Engineer: An aspartate in a surface loop of CopC, a copper resistance protein from Hyphomicrobiales, sits among the side chains of our nanobody.

The target sequence is: MQRLLLIALAALTFTTAEATAHAHLKVSSPAAEATVPVAPTEVTITFTEALEGNLSRISIKDGAGTPVDGGDTHVVAGGDNKTLAVSVKGLAAGTYRVDWSAASVDTHKTTGSFQFTIKP

The starting nanobody is: QVQLVETGGGLVQAGGSLRLSCAASGNIFSFRSMGWYRQAPGKQRELVAAIYRNGRTNYADSVQGRFTISRDNAKNAVYLQMNSLTPEDTAVYFCNAVSETPTVSDEPELYWGQGTQVTVSS

Co-folded model of the target and the binder:
Amino acid sequence: MQRLLLIALAALTFTTAEATAHAHLKVSSPAAEATVPVAPTEVTITFTEALEGNLSRISIKDGAGTPVDGGDTHVVAGGDNKTLAVSVKGLAAGTYRVDWSAASVDTHKTTGSFQFTIKP
Amino acid sequence: QVQLVETGGGLVQAGGSLRLSCAASGNIFSFRSMGWYRQAPGKQRELVAAIYRNGRTNYADSVQGRFTISRDNAKNAVYLQMNSLTPEDTAVYFCNAVSETPTVSDEPELYWGQGTQVTVSS
């Protein structure tokens, strides 16, 4: 009886930890907190997990809080589905705030922010 | 409410063409994007093509150069022109629309059509 109980408890204690597939920012272009001499035409963020594009977003605002991105956030095709991109046009010198939301393919959602500066 | 209705699917010989249509009820200018997904038997639904409010388009690698997404605002419609079809393009094709949201933290609303079957025979 005691051995059967120990086997049952051991089976219950060997439950695998739930794998959580949260997407974390791995690298961005421009890099977080970077100063760059040339205005980019897009902003990219590569995450640690594959993404659901329609549930993910990059929003970029200038120093006055004015939206400056094209509203076209998408997963970059032809790769591992871990990179979001959004277009930007005609960015002047200044500091820009990037807010992002990433949904992994299992629908876990993360958010974050960083800045970059354009200084020719 | 937004409703999406697909038409234009069917059976076609390899090398042939089809044009899918998606009629949207409601204001399609309020969407962040509209697009086409497909699902073959035993596979996950995958993006085929998307068009964004700013007119940018995005295509899956497997259809690049063969498929063209377009929008007709006067008809509240989006289209998928499918050329040089192969048996690998056989799937149910779904129209999709994604709502705008005020912030990145807000959950977008996803709208889906009923799907239209495309079958490409060899």

How do they meet?

Analyst: The structures are models, so every effect on binding is a prediction, not a measurement. With sequential numbering rather than an antibody scheme, that aspartate is the target's Asp72. The binder's CDR2 covers it and nearby His74, while CDR3 reaches the target's Asn54, Leu55, Arg57 and Lys109.

Engineer: What happens with N54R in CDR2 and T103W in CDR3?

Analyst: Predicted binding is greatly reduced. The binder's Asn54 hydrogen-bonds to the target's Asp72 and Gly70 backbone, and Thr103's backbone bonds to target Arg57. Both replacements are bulkier and may not fit, but without a reliable pose neither can be singled out. The start remains the running best.

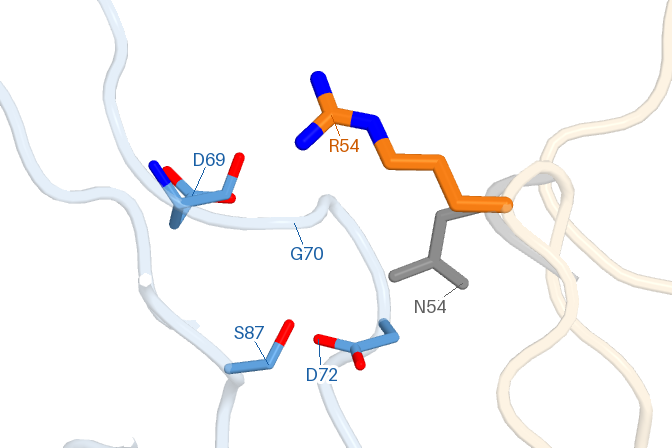
N54R is overlaid on the earlier pose near target Gly70 and Asp72, with the old side chain gray, the new one orange and target residues blue. Only one of the repeated predictions is pictured each time, with dashes for its possible hydrogen bonds; the description keeps to bonds found in a majority of the models.

Engineer: And S99G with E107I, both in CDR3?

Analyst: The pair is expected to help and becomes the running best. Position 99 makes no lasting contact either way. Glu107's salt bridge to target Lys109 goes, and isoleucine only grazes Lys109 and Leu55. However, the binder's Val104 and Asp106 gain backbone hydrogen bonds to Lys109, suggesting that the loop settles differently. The credit can't be divided.

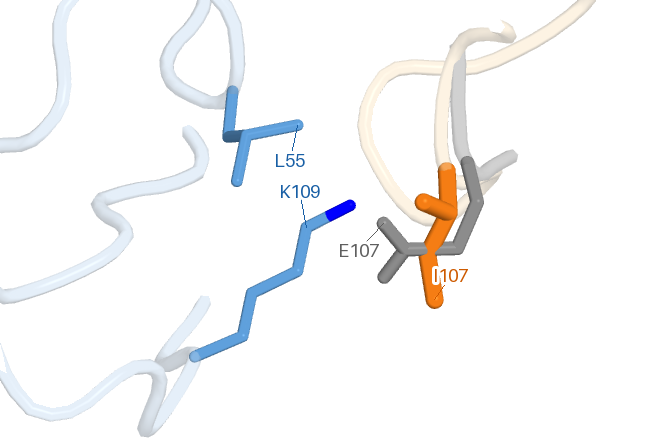
E107I is shown beside target Leu55 and Lys109.

Engineer: What about V104I and P108G in the same loop?

Analyst: That is a large predicted loss, so both are dropped. Val104 nestles against the target's Arg57, Asp99 and Trp100, and Pro108 rests on its Leu55. The new design has no dependable placement. Isoleucine may crowd a snug spot, or glycine may loosen a loop that proline braces.

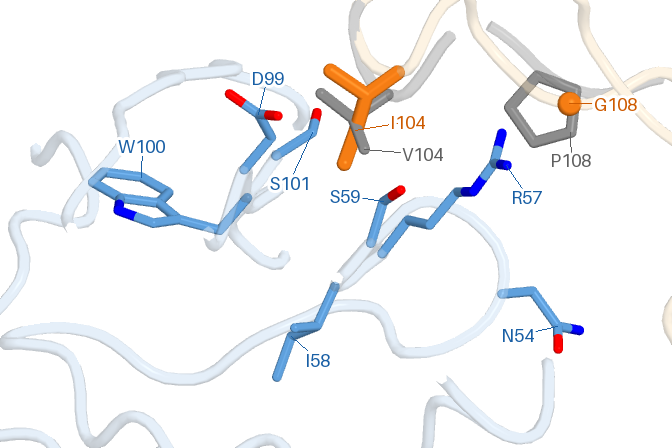
V104I and P108G appear with target residues including Arg57, Asp99 and Trp100.

Engineer: How do Y52S in CDR2 and N96Y at the base of CDR3 fare?

Analyst: They are expected to hurt badly and aren't kept. Tyr52 lies against target Asp72, and Asn96 hydrogen-bonds to target Asn54. Serine removes a broad ring and tyrosine enlarges a small polar contact, either of which could explain why the pose becomes uncertain.

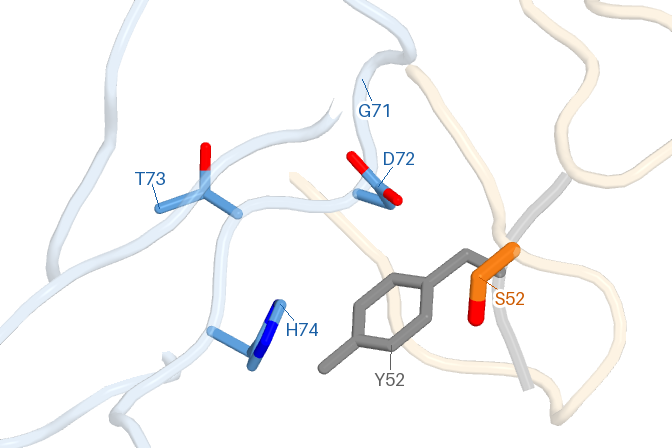
Y52S is shown by the target loop from Gly71 to His74.

Engineer: And Y52F with N96H?

Analyst: Predicted binding is sharply reduced, and the running best stands. Phenylalanine retains the ring that meets target Asp72, yet no trustworthy pose emerges. Perhaps the tyrosine hydroxyl matters, or histidine can't reproduce Asn96's bond to target Asn54.

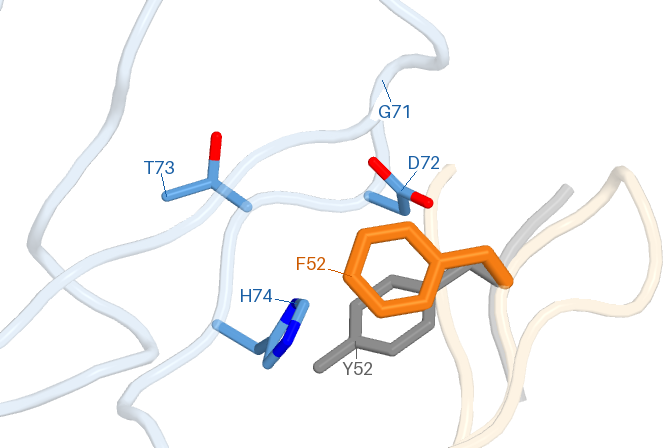
Y52F is overlaid on the earlier pose beside target Asp72 and His74.

Engineer: What does R32Y do in CDR1?

Analyst: It brings a large predicted loss and is set aside. Arg32 lies against target Arg57, positive charge beside positive charge. Removing that repulsion sounds helpful, but this design can't be placed with confidence, and the contacts don't explain why.

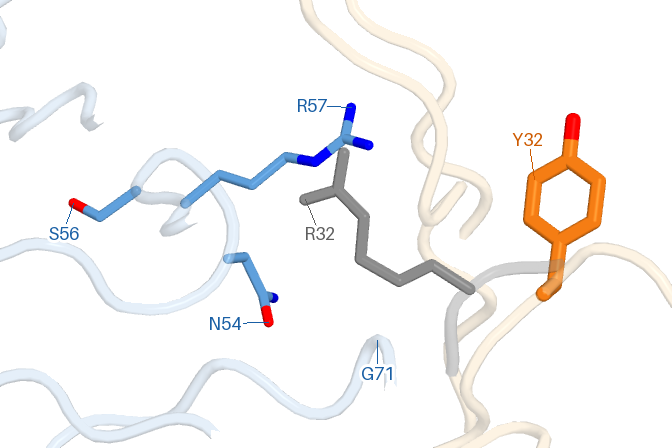
R32Y is overlaid on the earlier pose near target Arg57 and Gly71.

Engineer: How about R56H in CDR2 with I107R in CDR3?

Analyst: Together they are expected to hurt considerably, so neither stays. Arg56 covers target Asp72 and His74, hydrogen-bonding to the latter, while Ile107 brushes Leu55 and Lys109. The new arrangement is unresolved. Histidine may cover the loop poorly, or Arg107 may repel the target's lysine.

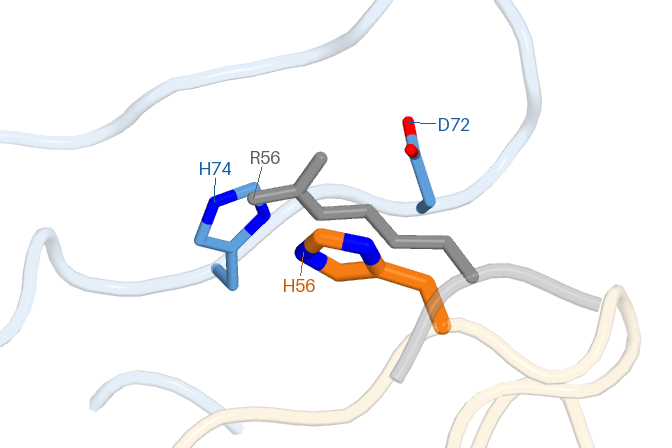
R56H is shown with target Asp72 and His74.

Engineer: And R32Q with Y59R in CDR2?

Analyst: Predicted binding falls steeply, and both are discarded. Glutamine removes the like charge beside target Arg57, and Tyr59 only skims target Ala77. Those contacts offer no clear reason for the lack of a credible pose.

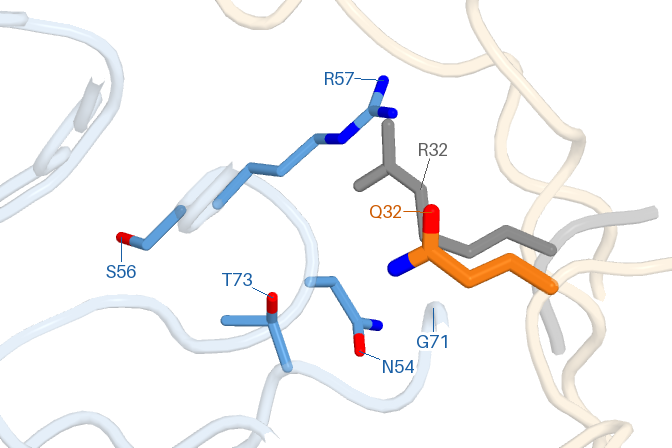
R32Q is shown near target Arg57, Gly71 and Thr73.

Engineer: What about V98T in CDR3?

Analyst: It gives a large predicted loss, so valine stays. Val98 sits firmly against target Asn54, whereas threonine hardly reaches it. The binder also loses the hydrogen bonds from Asn96 to target Asn54 and from Val104 to Lys109. These side chains are similar in shape, so a nonpolar surface here probably helps seat CDR3.

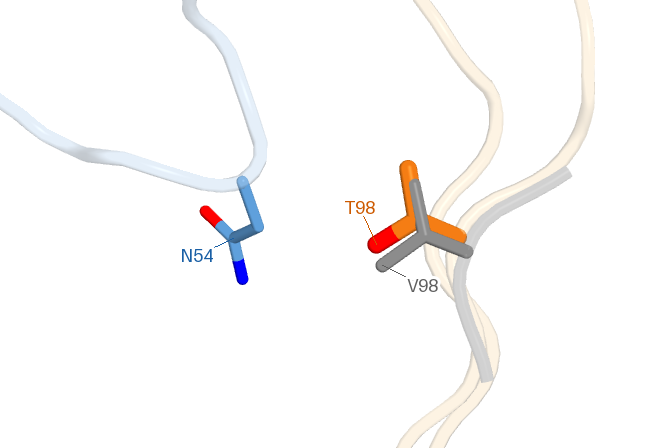
V98T is shown next to target Asn54.

Engineer: And Y52S with L110I in CDR3?

Analyst: Predicted binding is much reduced, leaving the running best as it is. Tyr52's ring is again removed from target Asp72, while isoleucine shifts the branching of a side chain that meets target Asn54 and Leu55. No convincing pose results. Every design replacing Tyr52 has suffered, but always alongside another substitution.

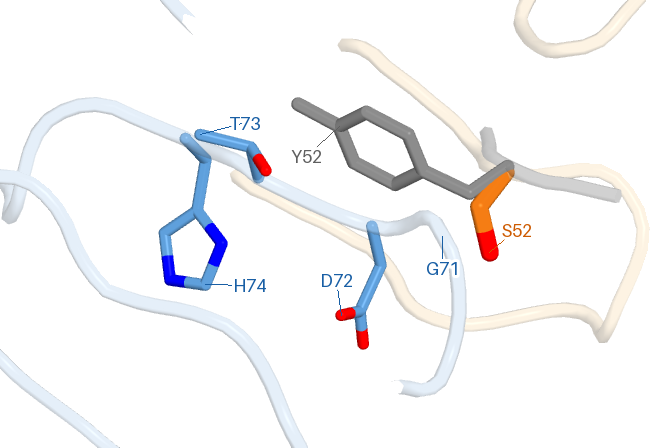
Y52S is overlaid on the earlier pose by target Asp72 and His74.

Engineer: What does R56F do in CDR2?

Analyst: Predicted binding is improved, making this the running best. Phenylalanine gives up arginine's hydrogen bond to target His74 but still lies against both His74 and Asp72. A flat, nonpolar ring probably covers them well with less flexibility, so positive charge seems unnecessary here.

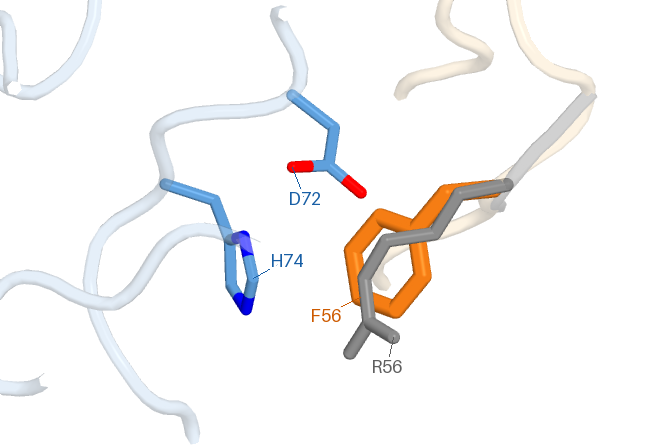
R56F is shown against target Asp72 and His74.

Engineer: And R32Y on this background?

Analyst: It is expected to hurt severely and isn't adopted. The charge near target Arg57 goes, but the pose is again unreliable. Relieving that repulsion is apparently not enough.

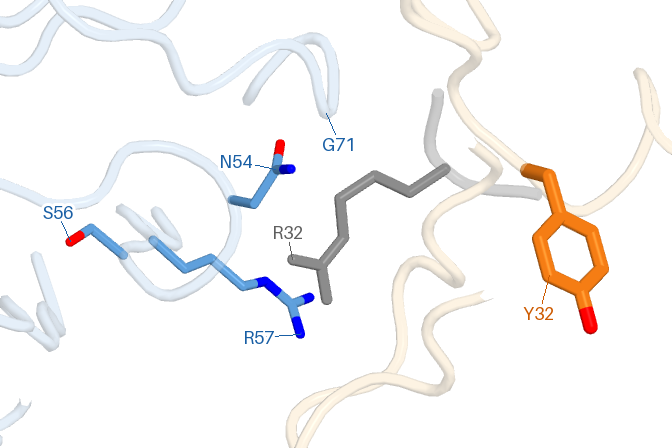
R32Y is overlaid on the earlier pose with target Asn54, Ser56, Arg57 and Gly71.

Engineer: How does T101P in CDR3 fare?

Analyst: It is a predicted loss, so threonine stays. Proline keeps the backbone hydrogen bond to target Arg57 but loses the side-chain one. The binder gains bonds elsewhere, including a salt bridge from Glu100 to Arg57. Meanwhile Tyr52 loses its bond to the target's Thr73 backbone, and Asn58 lets go of His74 and Val75. That weakened CDR2 grip may outweigh the gains.

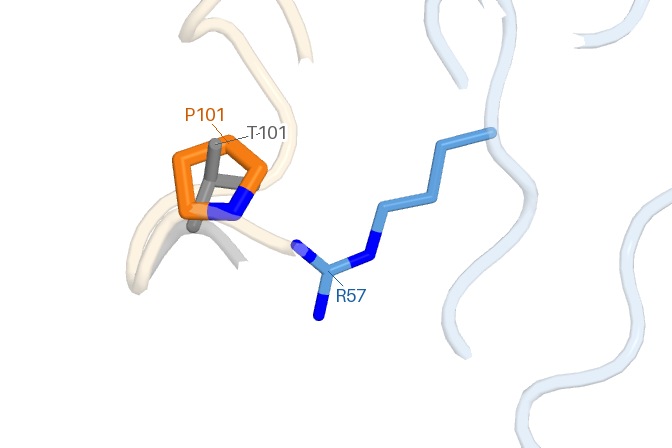
T101P is shown beside target Arg57.

Engineer: What about F29S with R32Y, both in CDR1?

Analyst: This is a predicted gain and the new running best. Position 29 has no persistent target contact before or after. Tyr32 replaces the like-charge pairing with close contact to target Arg57, Gly71, Asp72 and Thr73, hydrogen-bonding to the Asp72 and Thr73 backbone and the Thr73 side chain. In the binder, Gly99's backbone takes over from Thr101 in bonding to Arg57, and Val104 loses its bond to target Ser101. Since R32Y alone is expected to hurt, replacing Phe29 may let CDR1 position the tyrosine. F29S alone is untested.

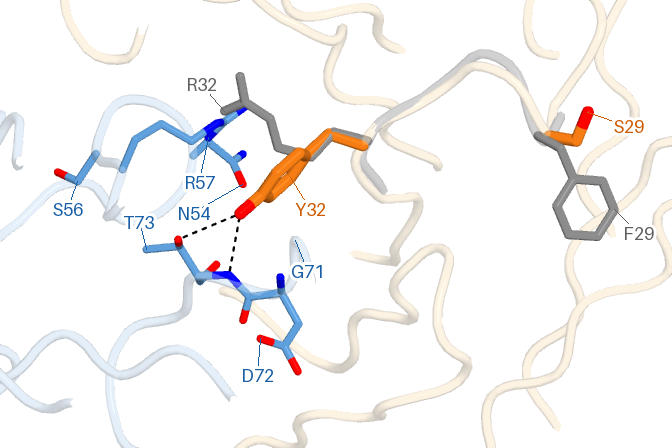
R32Y and F29S appear with target residues including Arg57, Asp72 and Thr73.

Engineer: And N54H with N58A in CDR2?

Analyst: Predicted binding is strongly reduced, and neither is retained. Histidine merely grazes target Gly70, losing asparagine's hydrogen bonds there and to Asp72. Alanine gives up Asn58's contact with target His74 and its bond to the Val75 backbone. Tyr32 also stops resting against Asp72. Both amides plausibly anchor this loop, though their effects aren't separated.

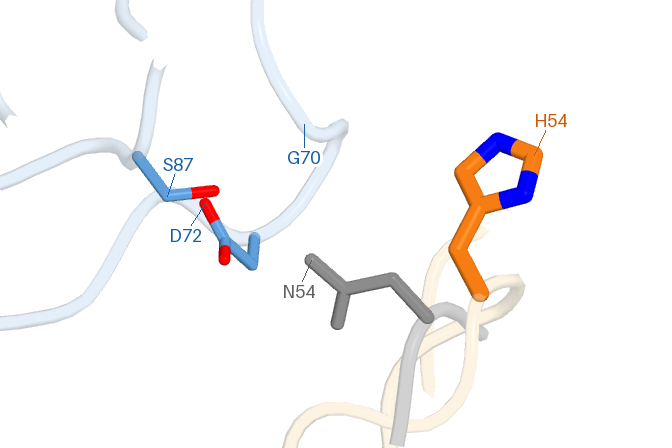
N54H is shown with target Gly70, Asp72 and Ser87.

Engineer: Which design is best overall?

Analyst: The one carrying F29S, R32Y, R56F, S99G and E107I, with a large predicted gain over the start and a confidently modeled interface.

Its sequence is: QVQLVETGGGLVQAGGSLRLSCAASGNISSFYSMGWYRQAPGKQRELVAAIYRNGFTNYADSVQGRFTISRDNAKNAVYLQMNSLTPEDTAVYFCNAVGETPTVSDIPELYWGQGTQVTVSS

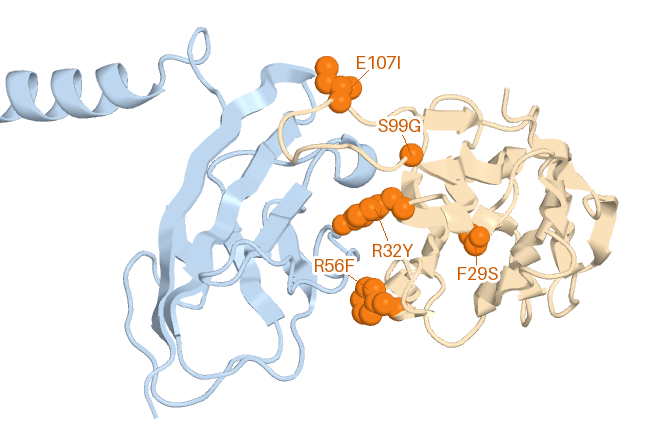
The final complex shows the target in pale blue, the binder in pale orange and the substituted side chains as orange spheres.

Engineer: So what does this target want from a binder?

Analyst: The predictions favor aromatic rings and small amides along the target loop from Gly70 to Val75: the binder's Tyr52 and Phe56, Asn54 and Asn58, and Tyr32 when accompanied by Ser29. Around target Asn54 and Leu55, they favor hydrogen bonds from Tyr37 and Asn96, with nonpolar contact from Val98, Pro108 and Leu110. Val104 fits against the target's strands, while CDR3's backbone bonds to Arg57 and Lys109.

They argue against threonine at 98, proline at 101, and tyrosine at 32 with Phe29 still present. Enlarging the binder's Asn54 or Asn96, or replacing Tyr52, also looks risky, though that evidence comes only from paired substitutions.